# Editing a minibinder against ribosome-binding factor A

The target is ribosome-binding factor A from Pseudomonadota.

Target sequence: MKTESNRPRRVAELIRRELAMLIPRELDDPHAHQITITGAEVSRDMSSARIYYSLLSGAAEAKQTTKSLNRAAGFLRHALMERVSLRSVPALRFYFDESVERGARIDSLIEQAITEDSKTKSK

Starting binder: SYREMKIRMARKLLRKAQRAFKQYPNASETLVPILIELLEHTEDPELIHEMVRTLKEWADKSQHPFIEEVGRRQLAQ

Predicted complex (target, then binder):
């Protein structure tokens, strides 16, 4: 009876998965194949979805790619309607995910610090 | 959710930095700026408190007074 609290989460994951498949084939952008959908958040009333993505090319192409994705948001929403059996698909808005790049850089810096210090200790 | 994924990622990085400091305390000069950067981009209040506590513990063990000042500023509301 109290399973409704998980519905936006399940719909967000469904949208993330389907967009990951749709975008490389449907988006008219030269970087479309480098887009990774990193997350999605669906509002409680199911009216909107925030879609987060990353690029192999990094932040330099993010502004152009975000514009392309949001310009295509209505088309992508319509394509989702044909692939999923939801009564209503949320309106989509795309955001570049700086947190993934930052996290990877921080992880690398920690590894670098460990490596340099372990060499000093092993002496 | 995406917010939960970001929290898990930041916590994983925090745990990694904590383990590194425990094994290599002399790396504190390198690890402190890294943890400060992680803290500056963390929004979860519980995780922020864990990071500040970690910086305070590192400052006590490393005699690094500016770490304590940074921690106080991040906790201030």
């Amino acid at each position: 009876m109290k399973t409704e609290s998980n519905r936006p989460r399940r719909v967000a994951e469904l949208i993330r998965r389907e967009l990951a498949m749709l975008i490389p084939r449907e988006l008219d952008d030269p970087h479309a194949h480098q887009i990774t959908i990193t997350g999605a958040e669906v509002s409680r009333d199911m009216s909107s979805a925030r879609i987060y993505y990353s690029l192999l090319s990094g932040a330099a192409e993010a502004k152009q790619t975000t514009k392309s994705l949001n310009r295509a948001a209505g088309f992508l929403r319509h394509a989702l309607m044909e692939r999923v059996s939801l009564r209503s698909v949320p309106a989509l808005r795309f955001y570049f995910d700086e947190s993934v790049e930052r996290g990877a850089r921080i992880d690398s810096l920690i590894e670098q610090a460990i490596t340099e210090d372990s060499k000093t200790k092993s002496k | 959710s995406y917010r939960e994924m970001k929290i898990r990622m930041a916590r994983k990085l925090l745990r990694k930095a904590q383990r590194a400091f425990k094994q290599y305390p002399n790396a504190s000069e390198t690890l402190v700026p890294i943890l400060i950067e992680l803290l500056e981009h963390t929004e979860d209040p519980e995780l922020i408190h864990e990071m500040v506590r970690t910086l305070k513990e590192w400052a006590d063990k490393s005699q690094h007074p500016f770490i304590e000042e940074v921690g106080r500023r991040q906790l201030a509301q």

All structures and outcomes here are computed predictions; none comes from an experiment.

## Along the target helix

The first mutant combines A27L and E37R. Binder Ala27 rests against target Asp117, while binder Glu37 forms a salt bridge with target Arg105 and touches Ile106. With both edits in place, predicted binding stays about level, so the starting design remains the parent sequence, the best so far. Leu27 spreads over target Ala113, Ile114 and Asp117, but Arg37 puts a positive charge beside Arg105. Added packing and repulsion may cancel.

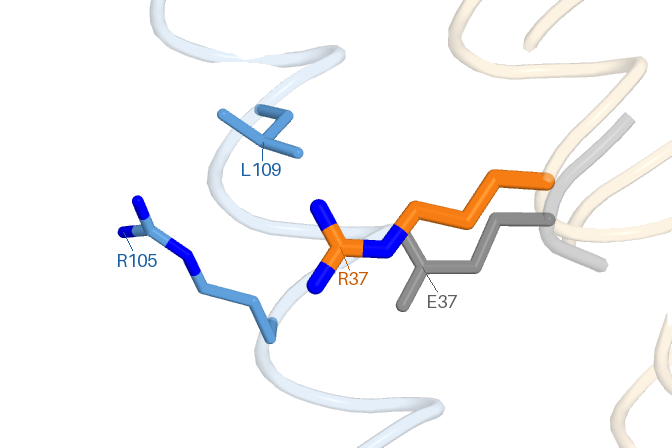
E37R near target Arg105 and Leu109, with the old side chain overlaid in gray, the new one in orange and target residues in blue. Dashes in these pictures mark polar contacts in a single prediction; the discussion ignores those that don't recur across predictions.

Next comes K16L. Binder Lys16 pairs with target Asp107 and Glu111 and lies against Ile110. With this edit, the binder is predicted to bind far less readily, and no reliable complex emerges. Leucine offers hydrocarbon but no charge, so losing the salt bridges is the likely cause.

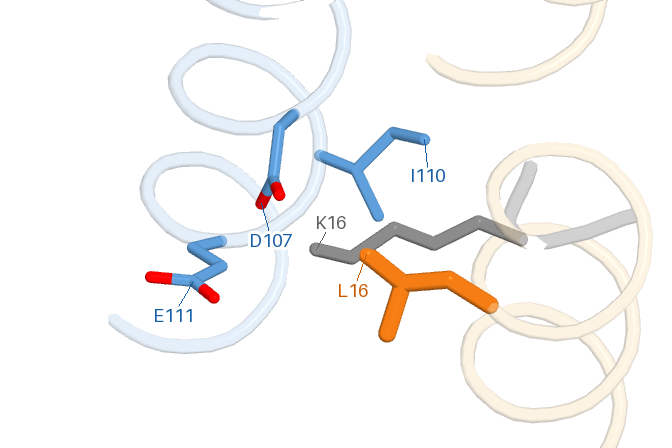
K16L beside target Asp107, Ile110 and Glu111.

A27G and L38M change binder residues that touch target Asp117 and Ile106, respectively. Carrying both, the binder forms a modelled interaction that roughly matches that of the parent sequence, and neither is kept. The Gly27 backbone hydrogen-bonds to Asp117, and Met38 still covers Ile106, though binder Thr30 leaves target Ala113. It looks like an even trade.

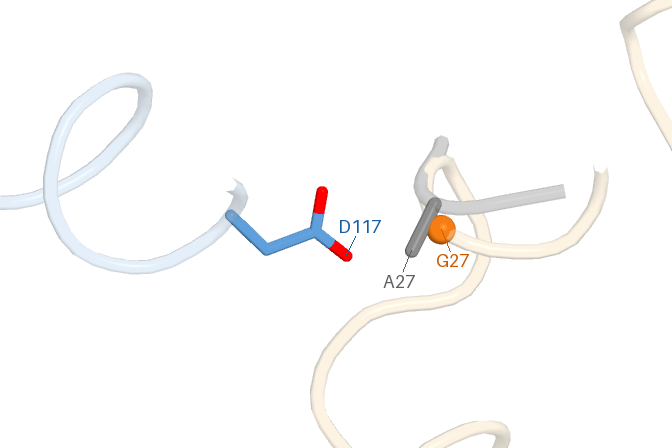
A27G beside target Asp117.

R3M replaces a binder arginine that grazes target Glu41, and E37D shortens the glutamate paired with target Arg105. As I see it, this mutant is a loss for predicted binding. Met3 remains marginal, and Asp37 scarcely reaches target Arg105 or Ile106. I suspect the acid is now too short, although the two edits are not separated.

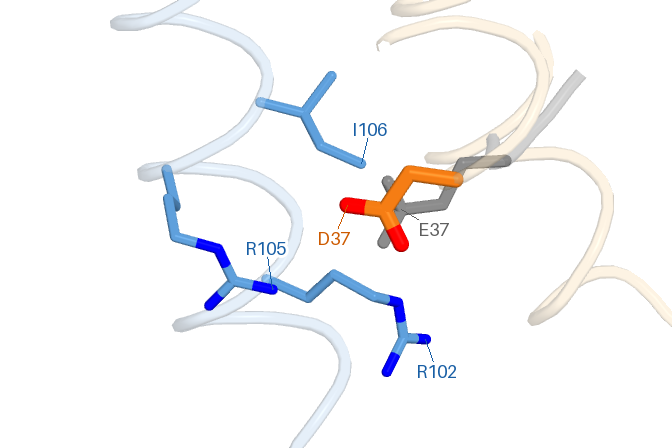
E37D with target Arg102, Arg105 and Ile106.

## The binder's N-terminal end

R3Y comes with K6N: binder Arg3 skims target Glu41, and binder Lys6 leans on target Ser99. With these edits in place, predicted binding falls. Asn6 hydrogen-bonds to Ser99, but Tyr3 finds no lasting partner and binder Tyr2 loses contact with Glu41. An exposed hydrogen bond competes with water, so it may not repay the lost packing.

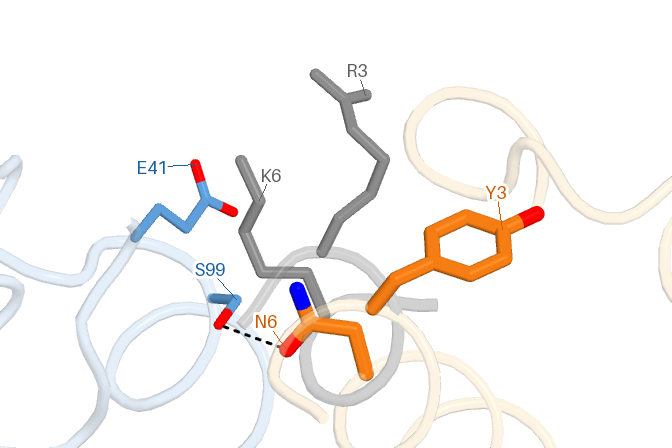
K6N and R3Y with target Glu41 and Ser99.

Y2D replaces binder Tyr2, which lies against target Gly39, Glu41, Tyr52 and Asp97 and hydrogen-bonds to Asp97 and Ser99. The binder is now expected to bind far less readily, and its placement becomes uncertain. Aspartate removes the broad ring and would bring a negative charge near two target acids; both probably hurt.

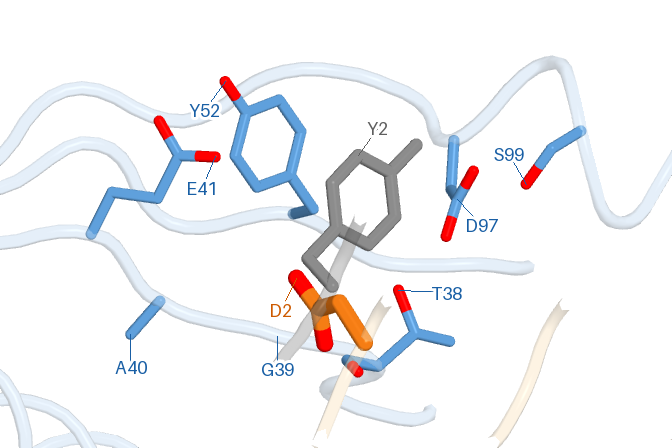
Y2D among target Gly39, Glu41, Tyr52, Asp97 and Ser99.

## The binder's second helix

A27L returns, this time with I34L. Binder Ala27 touches target Asp117, and binder Ile34 sits on target Leu109 and Ile110. Carrying the pair, the binder forms a stronger predicted interaction than the parent sequence does, and this mutant becomes the new parent.

Leu27 covers target Ala113, Ile114 and Asp117, while Leu34 retains only Leu109. Binder Asn26 gains a hydrogen bond to Asp117 and binder Glu37 reaches target Arg102, though binder Thr30 slips off Ala113. The helix may seat better, but this mutant alone cannot say which edit matters.

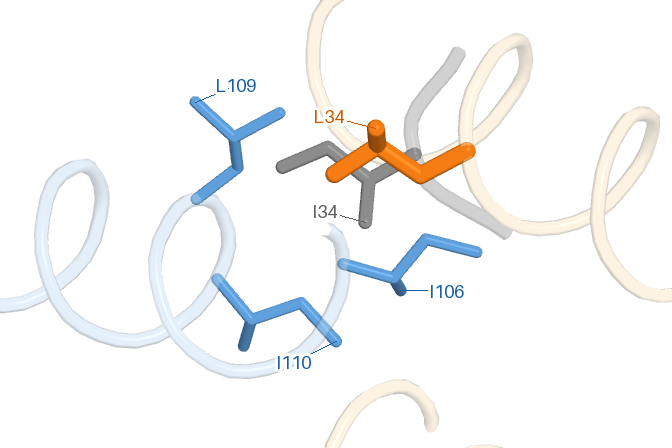
I34L with target Ile106, Leu109 and Ile110.

The next mutant has A17D and H41Q. Binder Ala17 just brushes target Ile110, and binder His41 both lies against and hydrogen-bonds to target Arg102. I read the result as a large loss for predicted binding, with no dependable pose to inspect. A carboxylate near hydrophobic Ile110 could be costly, as could losing the histidine ring.

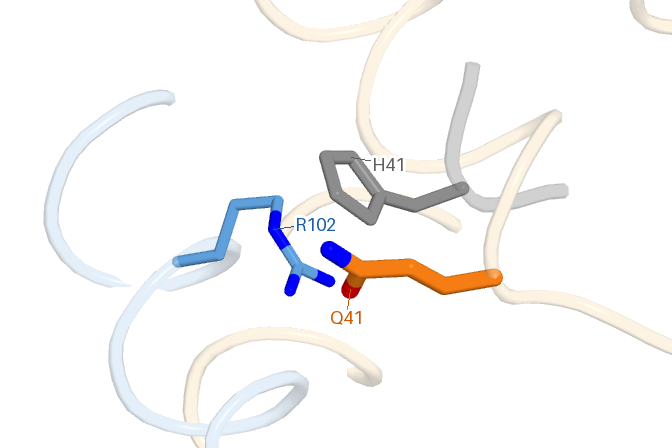
H41Q overlaid on the parent's pose, beside target Arg102.

Q23S is paired with E37F. Binder Gln23 has no regular target partner, whereas binder Glu37 touches target Arg102 and Ile106 and bridges to Arg105. With both in place, predicted binding falls sharply and the complex is poorly defined. Charge alone seems an incomplete explanation, since arginine was tolerated here alongside A27L. The site may prefer a long, flexible polar chain to a rigid ring, though Q23S could contribute.

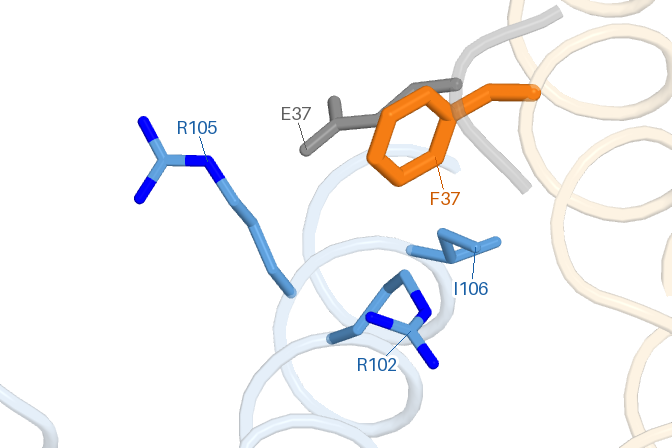
E37F with target Arg102, Arg105 and Ile106.

## The two ends of the target helix

K6L acts alone on binder Lys6, which in this parent only grazes target Ser99. The binder is now predicted to bind far more readily, and K6L joins A27L and I34L in the parent sequence. Leu6 settles against Ser99, and binder Met9 gains contact with target Gly103. These small contact changes hardly explain so large a gain. Leucine is cheaper to bury than lysine or asparagine and suits a helix well, which may help.

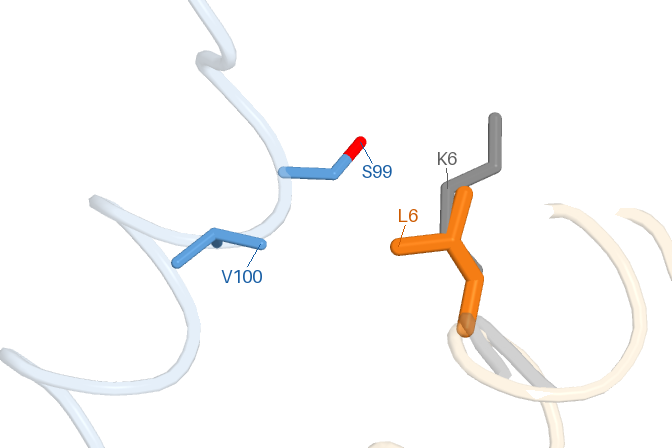
K6L beside target Ser99 and Val100.

Y24M changes a binder loop residue that now rests on target Asp117. Carrying it, the binder forms a computed interaction about equal to that of the parent sequence, so tyrosine stays. Met24 touches target Ile114 and Asp117, suggesting that a flexible chain can stand in for the ring.

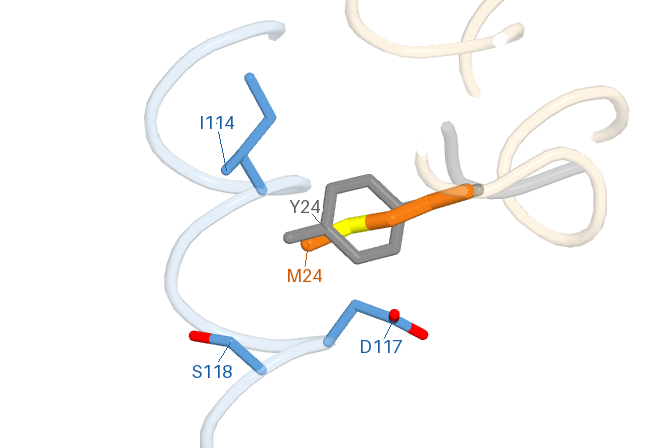
Y24M with target Ile114, Asp117 and Ser118.

## The target face from Gly103 to Asp117

L13Y alters binder Leu13, which sits against target Gly103, Ile106 and Asp107. With tyrosine in place, predicted binding drops steeply, and no trustworthy arrangement is found. Glycine lets helices approach closely, so the space probably fits leucine but not a long aromatic side chain.

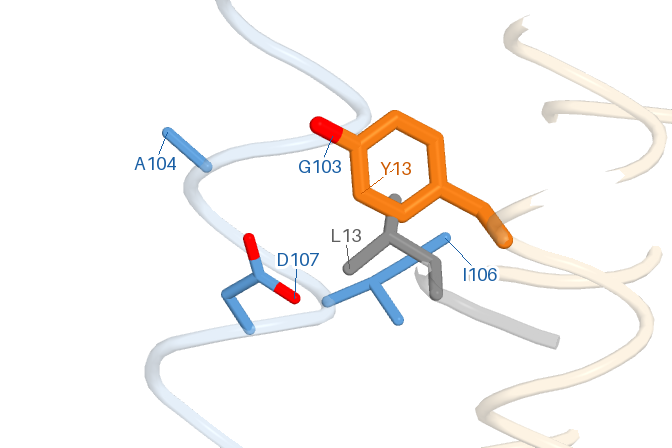
L13Y among target Gly103, Ala104, Ile106 and Asp107.

K16H revisits the binder lysine that bridges target Asp107 and Glu111. This mutant is expected to bind much less readily, and it cannot be placed with confidence. Histidine is shorter and mostly uncharged at neutral pH, so, like leucine, it presumably cannot satisfy the two acids.

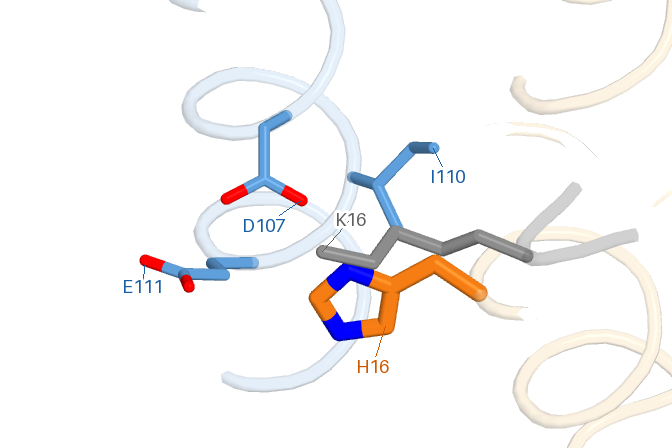
K16H with target Asp107, Ile110 and Glu111.

L27A restores alanine where binder Leu27 covers target Ala113, Ile114 and Asp117. To my eye, it is close to a non-event for predicted binding, and the parent sequence keeps leucine. Ala27 only skims Ala113 and Asp117, binder Asn26 loses its hydrogen bond, and binder Tyr24 picks up target Ser118. Leu27's extra contacts seem to count for little, which points indirectly to I34L for the earlier gain, although K6L has since changed the background.

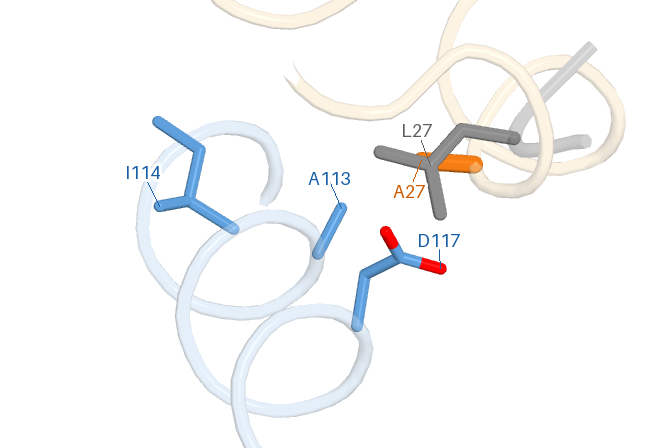
L27A with target Ala113, Ile114 and Asp117.

K16L is tried on the current parent, where binder Lys16 still pairs with target Asp107 and Glu111. Carrying it, the binder forms a far weaker predicted interaction than the parent sequence does, again without a credible pose. Gains elsewhere apparently cannot replace these salt bridges.

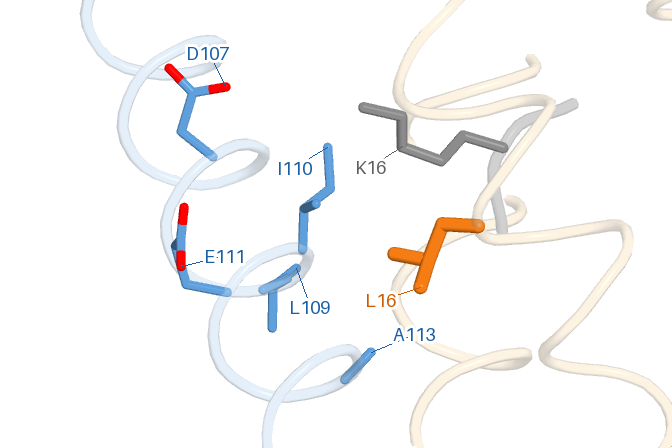
K16L among target Asp107, Leu109, Ile110, Glu111 and Ala113.

K16R changes the same bridging lysine, while A20L enlarges a binder alanine that touches target Ile114. I take this pair as a heavy loss for predicted binding, and the geometry is unresolved. Arginine preserves the charge, so either its larger head fits poorly or Leu20 crowds Ile114, or perhaps both.

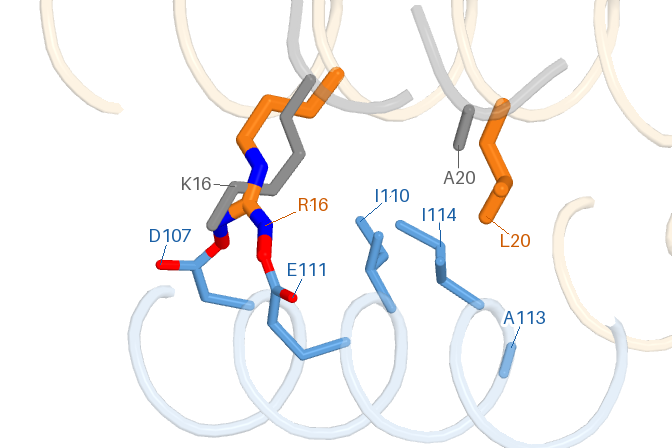
K16R and A20L with target Asp107, Ile110, Glu111 and Ile114.

L13Y is combined with L34I. Binder Leu13 meets target Gly103, Ile106 and Asp107, and binder Leu34 meets target Leu109. With both edits in place, predicted binding plunges, leaving no reliable contacts to read. L13Y did the same alone, so its bulk is probably explanation enough.

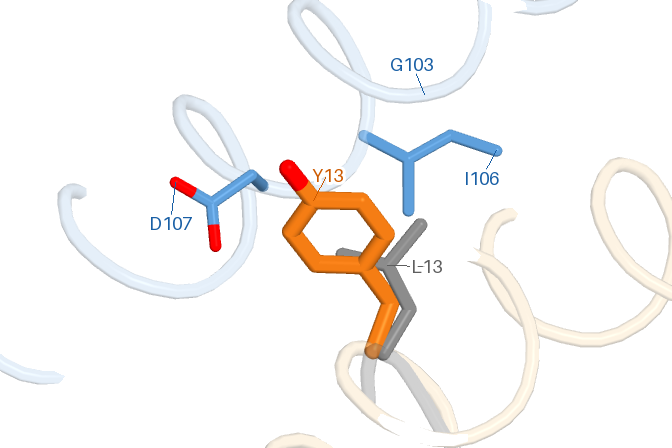
L13Y overlaid on the parent's pose, with target Gly103, Ile106 and Asp107.

## The whole interface

The best design carries K6L, A27L and I34L. It is predicted to bind far better than the start, with a confidently modelled interface.

Final binder: SYREMLIRMARKLLRKAQRAFKQYPNLSETLVPLLIELLEHTEDPELIHEMVRTLKEWADKSQHPFIEEVGRRQLAQ

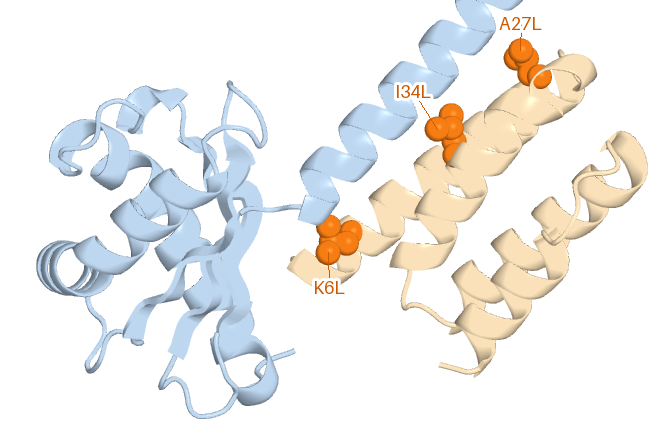
The final complex, with the target in pale blue, the binder in pale orange and side chains changed from the start as orange spheres.

The predictions favor three anchors on the binder's first helix: the ring and hydroxyl of Tyr2 against the target's strands and Asp97, a compact hydrophobic Leu13 over target Gly103, and a long, positive Lys16 between target Asp107 and Glu111. At binder position 6, opposite target Ser99, they strongly prefer leucine to lysine.

On the second helix, with less certainty because the edits came in pairs, they favor Leu34 against target Leu109, a long polar residue such as Glu37 near target Arg105, and His41 against target Arg102. Binder positions 24, 27 and 38 tolerate the substitutions tried.

They argue against aspartate at binder position 2, tyrosine at 13, and leucine or histidine at 16. More tentatively, they suggest avoiding an acid at 17, added bulk at 20, and a short or aromatic side chain at 37.